Changing a minibinder against a Ruegeria GFA family protein

A proline, its side chain closed into a small nonpolar ring, sits beside a glycine in a loop between two strands of the target, a GFA family protein from an unclassified Ruegeria. The site also takes in other loops and some highly charged helical stretches. The binder is a 77-residue minibinder. All structures and outcomes here are computed predictions, not measurements, and real binding may differ.

Target sequence: MRGHCLCGKIRFEVDPPVLSCVTCHCDSCRRQCAAPMTTYFGVRDGHWRWTGEEPKHFNSSPGVERSFCAHCGTPMSFRSTAMSDVMHLYVATLDSPDTLEPTLHVAHEEKLKWLKLEDGLPTCIGPDYTKVHPLPDR

Starting binder: QSEVREELREAVEEAKEVGDYAEALKYVYEYFMENRGMRVPVDVDEVMKDPDQREQMKRVLERFFRRFGIDLLKALQ

The predicted pose of the binder on its target:
Amino acid sequence: MRGHCLCGKIRFEVDPPVLSCVTCHCDSCRRQCAAPMTTYFGVRDGHWRWTGEEPKHFNSSPGVERSFCAHCGTPMSFRSTAMSDVMHLYVATLDSPDTLEPTLHVAHEEKLKWLKLEDGLPTCIGPDYTKVHPLPDR
Amino acid sequence: QSEVREELREAVEEAKEVGDYAEALKYVYEYFMENRGMRVPVDVDEVMKDPDQREQMKRVLERFFRRFGIDLLKALQ
Repeated sequence: MRGHCLCGKIRFEVDPPVLSCVTCHCDSCRRQCAAPMTTYFGVRDGHWRWTGEEPKHFNSSPGVERSFCAHCGTPMSFRSTAMSDVMHLYVATLDSPDTLEPTLHVAHEEKLKWLKLEDGLPTCIGPDYTKVHPLPDR
Repeated sequence: QSEVREELREAVEEAKEVGDYAEALKYVYEYFMENRGMRVPVDVDEVMKDPDQREQMKRVLERFFRRFGIDLLKALQ
């Protein structure tokens, strides 16, 4: 799989397997993406790489680092010390975003009340989706 | 949602019994990380010593609690 930011300066490649793909409703994800929710997937280190320019990074909270394109502002990734060998990338930045579907809503207690989704997917409270959709062993 | 709000109010009341404002804020952060968050493994004592990280922590908590009708700063005073 491949993706890029809005201006195309940041590019990435992802090799299978990808980890859980989820739609997140938490406040931090909504603010970074300026959207009512966002869909992301995890990829273990060694299975992803930047193939264009690298994004700019910032710490959004202790133990959480996020990235974005400094040229066009596109949110690109986040990483957490809770899963220190996993990068999270946004489905919306894939060249073919329809090829990777979310299986779960996380942080559902933070969902905007006016957002109505009828996808039939399971939901969980908080960003700890390993309780509902455990990640594969290494 | 009303269950989450009551849980958060209880956590604030427990935090107020722990000590001064700084200790109460630390208690709320540890509660949030263990019960509501990603269980991010950080050294909370080091977070509290770093003014930038402490401010980041405080802002995240204030925004989260506000979503459930709780003004965290006012409640801990």

The starting design has no reliable placement on the target and serves as the initial running best. Each variant is made from the running best and compared with it.

The first variant puts arginine in place of Phe68, in the binder's fourth helix, and is predicted to impair binding. Neither version settles convincingly on the target, so contacts cannot explain the result. Phe68 stays.

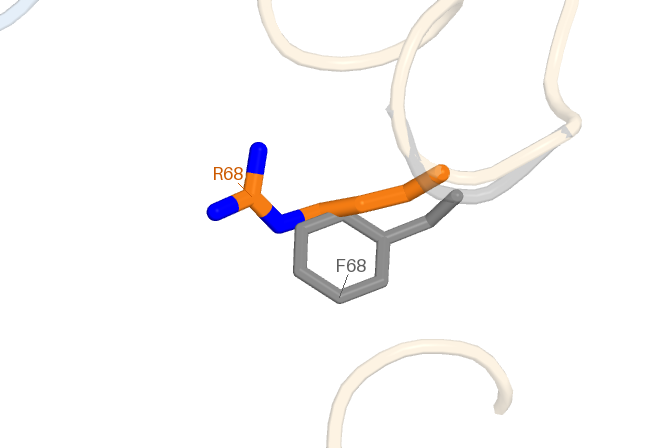
Arginine in place of Phe68, with the old binder laid onto the new pose and no target residue near enough to draw; close-ups show old side chains in gray, new ones in orange and target residues in blue. Throughout, dashed lines are the polar contacts of just the one model drawn; the discussion ignores those that don't recur across predictions.

Alanine in place of Met57, in the same helix, is predicted to improve binding. The binder now takes up a definite position, with Ala57 grazing the target's Pro62. So light a touch offers little in itself, but the shorter side chain may let the helix approach the proline. This variant becomes the running best.

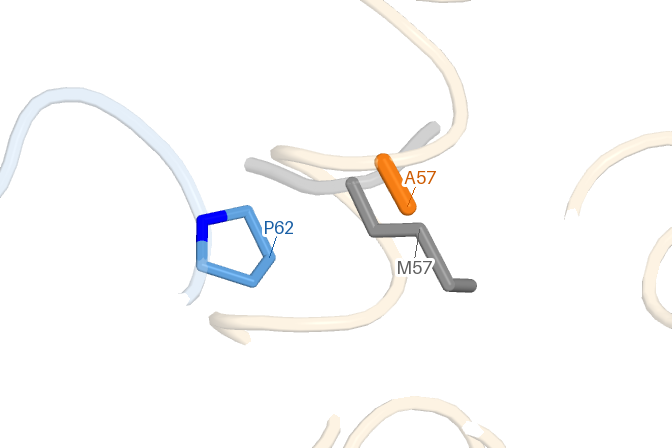
Alanine in place of Met57, beside the target's Pro62.

With tyrosine in place of Arg36, in the second helix, the prediction is for greatly impaired binding. The arginine lightly brushes the target's Glu109, Ile125, Gly126 and Pro127, whereas the tyrosine variant has no dependable pose. A flexible, positive side chain may suit this acidic neighborhood better than a stiff ring, and Arg36 is retained.

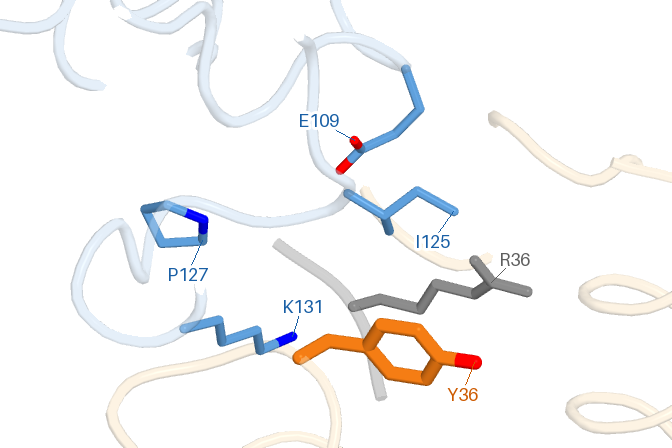
Tyrosine in place of Arg36, with the target's Glu109, Ile125, Pro127 and Lys131.

Glutamate in place of Met38 and glycine in place of Arg39, in the loop after the second helix, are together predicted to impair binding. Both original residues skim the target's Pro127, and Met38 also its Tyr40. Afterward the binder's placement is uncertain. The added negative charge or a looser backbone could be responsible, and neither change is kept.

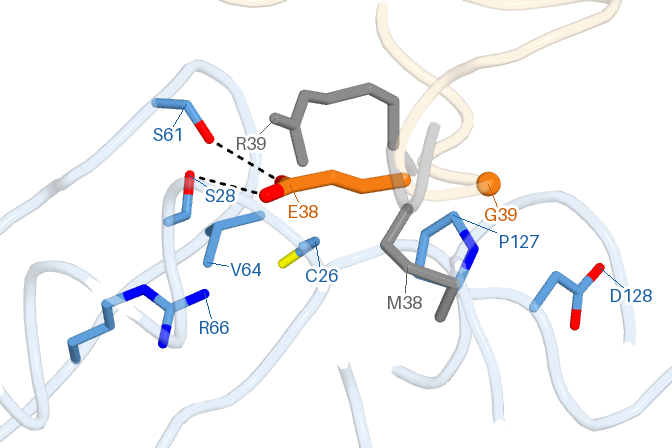
Glutamate in place of Met38 and glycine in place of Arg39, with target residues including Pro127 and Asp128.

Alanine in place of Val40, in that loop, combined with leucine in place of Gln56, in the fourth helix, is predicted to improve binding. Val40 rests against the target's Gly63, Val64 and Ser80, while alanine only grazes Ser80, Thr81 and Ala82. Gln56 hydrogen bonds to the target's Asn59 and leans on Ser61; leucine gives up those bonds but lies along Asn59, Ser60, Ser61 and Pro62. The binder's Gln53 now hydrogen bonds to Asn59, and Ala57 presses on Pro62. Better nonpolar cover of this stretch is a plausible reason, though the changes cannot be credited separately. Both carry forward.

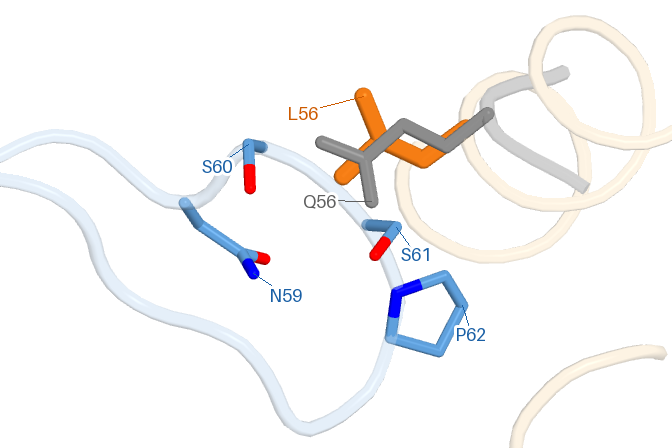
Leucine in place of Gln56, with the target's Asn59, Ser60, Ser61 and Pro62.

Glutamate in place of Met38, now on its own, is predicted to impair binding severely. In the running best, the methionine lies against the target's Ala82 and Asp128, and with glutamate no trustworthy pose remains. A negative charge is probably unwelcome so near the aspartate. Met38 stays.

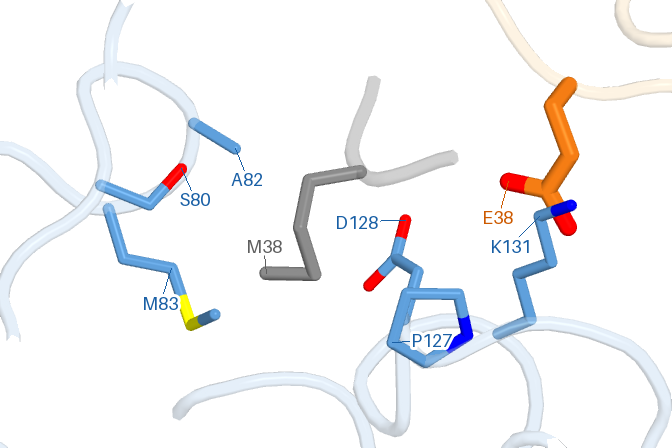
Glutamate in place of Met38, with the variant laid onto the earlier pose near the target's Ala82, Pro127 and Asp128.

Next comes valine in place of Leu72, in the fifth helix, which is predicted to improve binding. Neither residue makes lasting contact with the target, and the binder's Ala57 loses its close fit against the target's Pro62. The contacts do not account for the gain, but Val72 joins the running best.

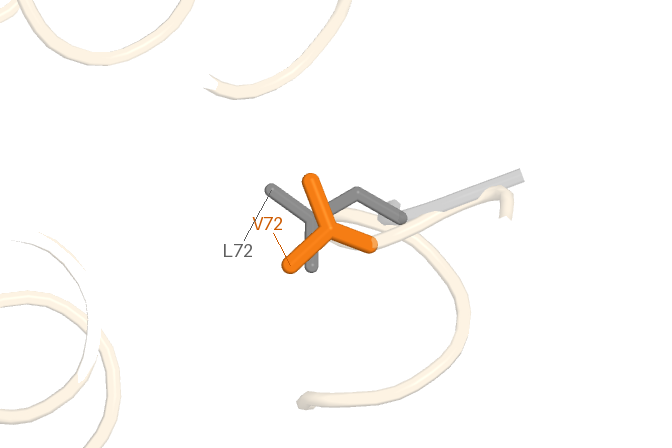
Valine in place of Leu72, with no target residue near enough to draw.

Phenylalanine in place of the loop's Arg39, along with lysine in place of the fourth helix's Phe64, is predicted to improve binding. Arg39 sits near the target's Lys131, a clash of like charges that disappears with phenylalanine, which finds no consistent partner. Phe64 rests on the target's Glu110, and lysine forms a salt bridge with it instead. The binder's Val60 also meets the target's Ser61, and its Arg67 hydrogen bonds to the backbone of Glu110, while Met38 loosens from Pro127 and Leu56 from Ser60. Either change could help by matching charges better, and both are kept.

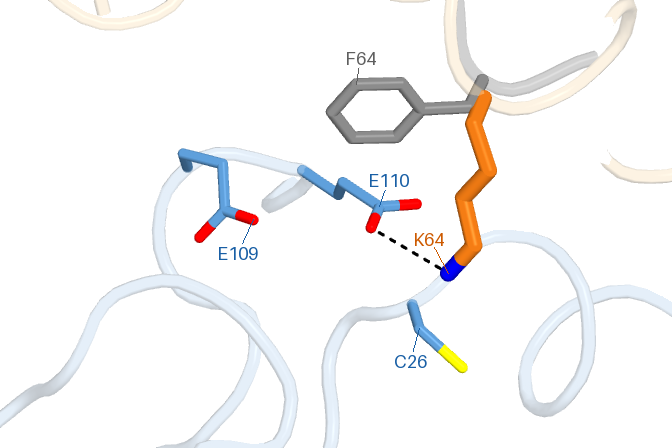
Lysine in place of Phe64, with the target's Cys26, Glu109 and Glu110.

Phenylalanine in place of Tyr29, in the second helix, is predicted to impair binding. Removing the hydroxyl turns a glancing touch on the target's Pro62 into closer packing, so the contacts do not explain the loss. The hydroxyl may matter within the binder itself, and Tyr29 remains.

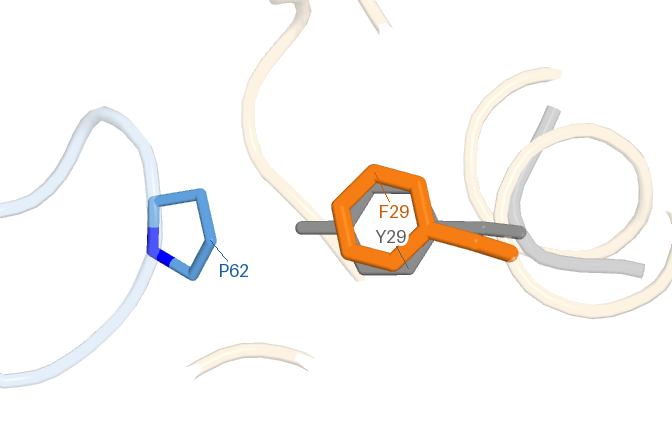
Phenylalanine in place of Tyr29, beside the target's Pro62.

Predicted binding is impaired by threonine in place of the loop's Ala40. By now the alanine sits against the target's Gly63. Threonine keeps that contact and adds a hydrogen bond to Ser80, and the binder's Lys64 lies closer against Glu110. However, the binder's Pro41 no longer packs against the target's Thr81. The branched side chain may nudge the loop out of position, so Ala40 stays.

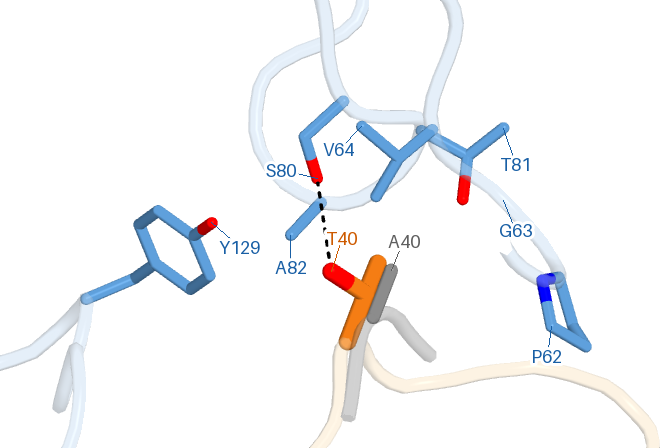
Threonine in place of Ala40, with target residues including Gly63, Ser80 and Thr81.

Glycine in place of Ala40 is also predicted to impair binding. The fit against the target's Gly63 gives way to faint contact with Ser80, Thr81 and Ala82, although the binder's Tyr29 gains contact with Pro62. Alanine's methyl group seems to fill a small space that glycine leaves empty, and it is retained.

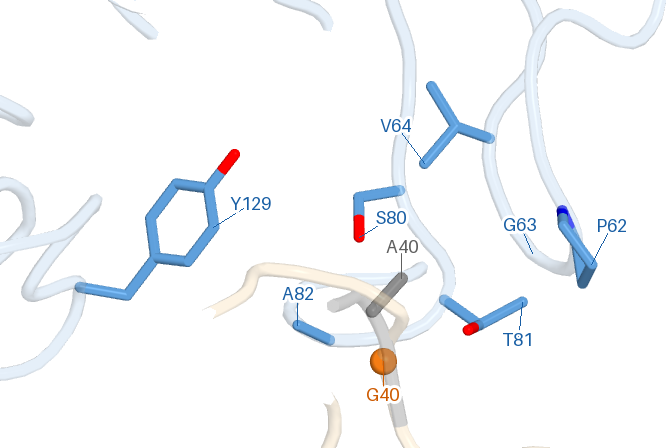
Glycine in place of Ala40, with target residues including Gly63, Ser80, Thr81 and Ala82.

One step along the loop, glutamate in place of Pro41 is predicted to impair binding. Both residues make a backbone hydrogen bond to the target's Thr81, but only proline nestles against Thr81 and Ala82. The binder's Arg36 gains contact with the target's Ile125, evidently without making up the difference. The ring probably supplies both a nonpolar surface and a stiffer loop, and Pro41 stays.

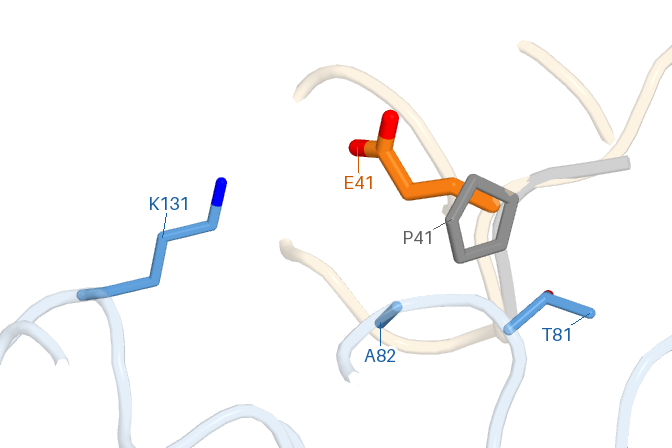
Glutamate in place of Pro41, with the target's Thr81, Ala82 and Lys131.

Leucine in place of Arg67, in the fourth helix, is predicted to improve binding. Arginine lies against the target's Glu110 and hydrogen bonds to the backbone of Glu110 and Lys111, but it also brings positive charge near the target's Arg30. Leucine keeps the packing on Glu110, and the binder's Arg36 settles against Ile125. Relief from repulsion may outweigh the lost hydrogen bonds. This becomes the running best.

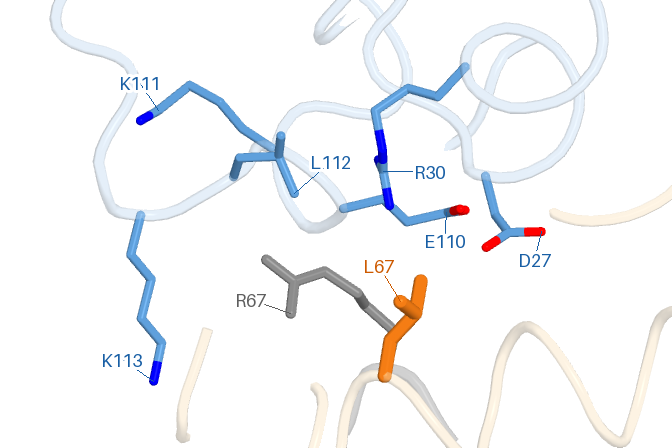
Leucine in place of Arg67, with target residues including Arg30, Glu110 and Lys111.

Valine in place of the loop's Met38 is predicted to impair binding. Both just brush the target's Glu109 and Pro127, so the differences lie elsewhere. The binder's Val4 and Phe68 come away from Glu109 and its Arg36 from Ile125, while its Gln1 meets Lys113 and its Tyr29 meets Pro62. Methionine may help position the surrounding structure, and it is kept.

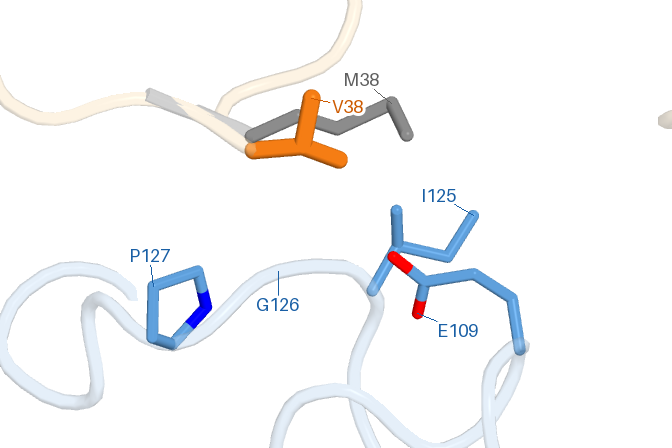
Valine in place of Met38, with the target's Glu109, Ile125, Gly126 and Pro127.

Alanine in place of Met38 is likewise predicted to impair binding. It still grazes the target's Pro127 but no longer reaches Glu109. Taken with glutamate and valine, this suggests that the position favors a long, uncharged side chain. Met38 stays.

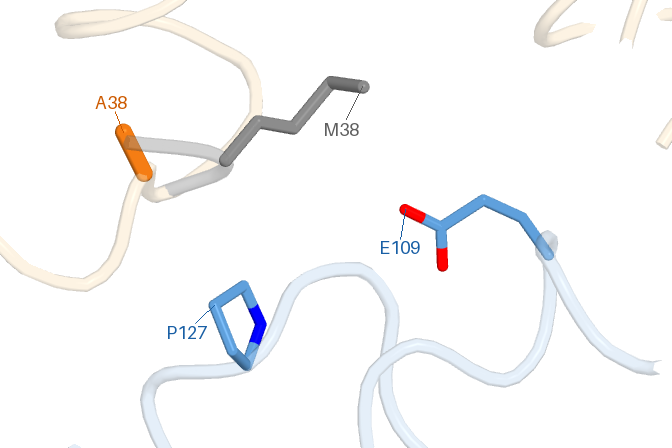
Alanine in place of Met38, with the target's Glu109 and Pro127.

Glycine in place of Ala40 returns, now in a binder carrying Leu67, and is predicted to impair binding greatly. Firm contact with the target's Gly63 again dissolves into light touches, here on Pro62 through Val64 and Ser80 through Ala82. The binder's Lys64 gains contact with Asp27, but its Arg36 slips off Ile125. A missing methyl group and a floppier loop remain likely causes, and alanine is retained.

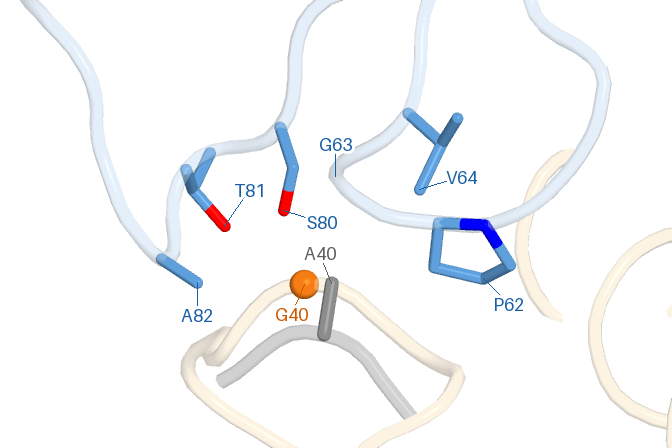
Glycine in place of Ala40, with the target's Pro62 through Val64 and Ser80 through Ala82.

Arginine in place of Val47, in the third helix, together with arginine in place of Leu67, is predicted to impair binding sharply. Val47 rests on the target's Pro62 and Leu67 on its Glu110; with both replaced, the binder has no reliable placement. Arginine has already fared worse than leucine at position 67, and a bulky charge may fit poorly against the proline, but the share of Arg47 is unknown. Neither change is kept.

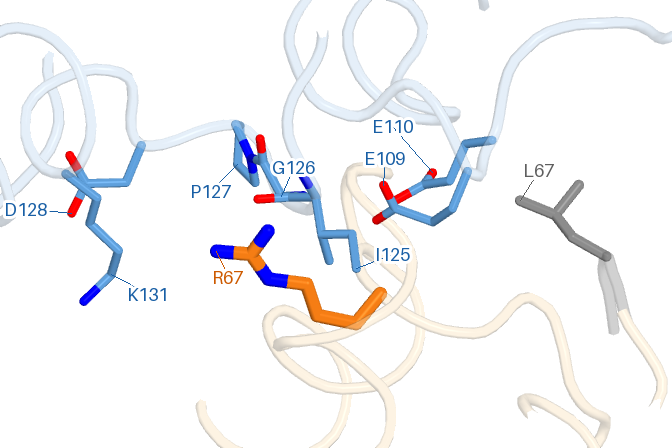
Arginine in place of Leu67, with the variant laid onto the earlier pose near target residues including Glu109 and Glu110.

The best design overall is the variant that introduced Leu67, which also carries Phe39, Ala40, Leu56, Ala57, Lys64 and Val72. It is predicted to bind far better than the start, with a confidently modelled interface.

Final binder: QSEVREELREAVEEAKEVGDYAEALKYVYEYFMENRGMFAPVDVDEVMKDPDQRELAKRVLERKFRLFGIDVLKALQ

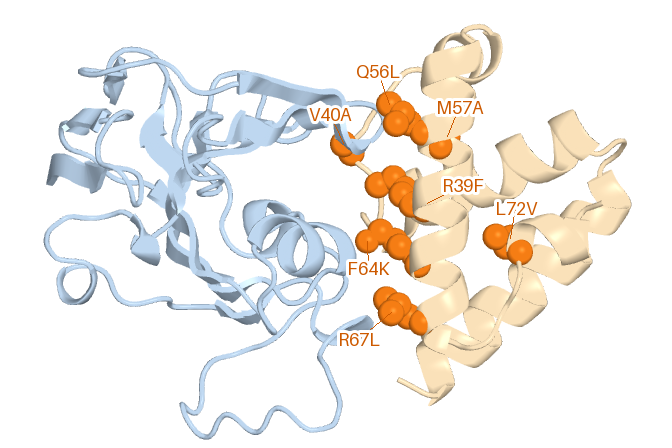
The final complex, with the target in pale blue, the binder in pale orange and side chains that differ from the start as orange spheres.

Against this target, the predictions favor nonpolar cover of Pro62 and the strand before it, supplied by the binder's Val42, Val47, Leu56 and Val60, with Gln53 hydrogen bonding to Asn59 and a small residue at position 57. In the binder's loop, they favor alanine at position 40 against the target's Gly63, proline at 41 against Thr81 and Ala82, and methionine at 38. The target's Glu109 and Glu110 take packing from the binder's Val4, Phe68 and Leu67. Salt bridges join the binder's Lys64 to Glu110 and its Arg63 to Asp27, while its Arg36 lies on Ile125.

The predictions disfavor glycine or threonine at binder position 40, glutamate at 38 or 41, shorter side chains at 38, tyrosine at 36 and phenylalanine at 29. Positive charge appears best aimed at acidic partners and kept from the target's Arg30 and Lys131, although the final design still has Arg63 near the target's Arg31 and Arg5 near its Lys113. An extra hydrogen bond is not enough to favor a change, especially if it costs a close fit nearby.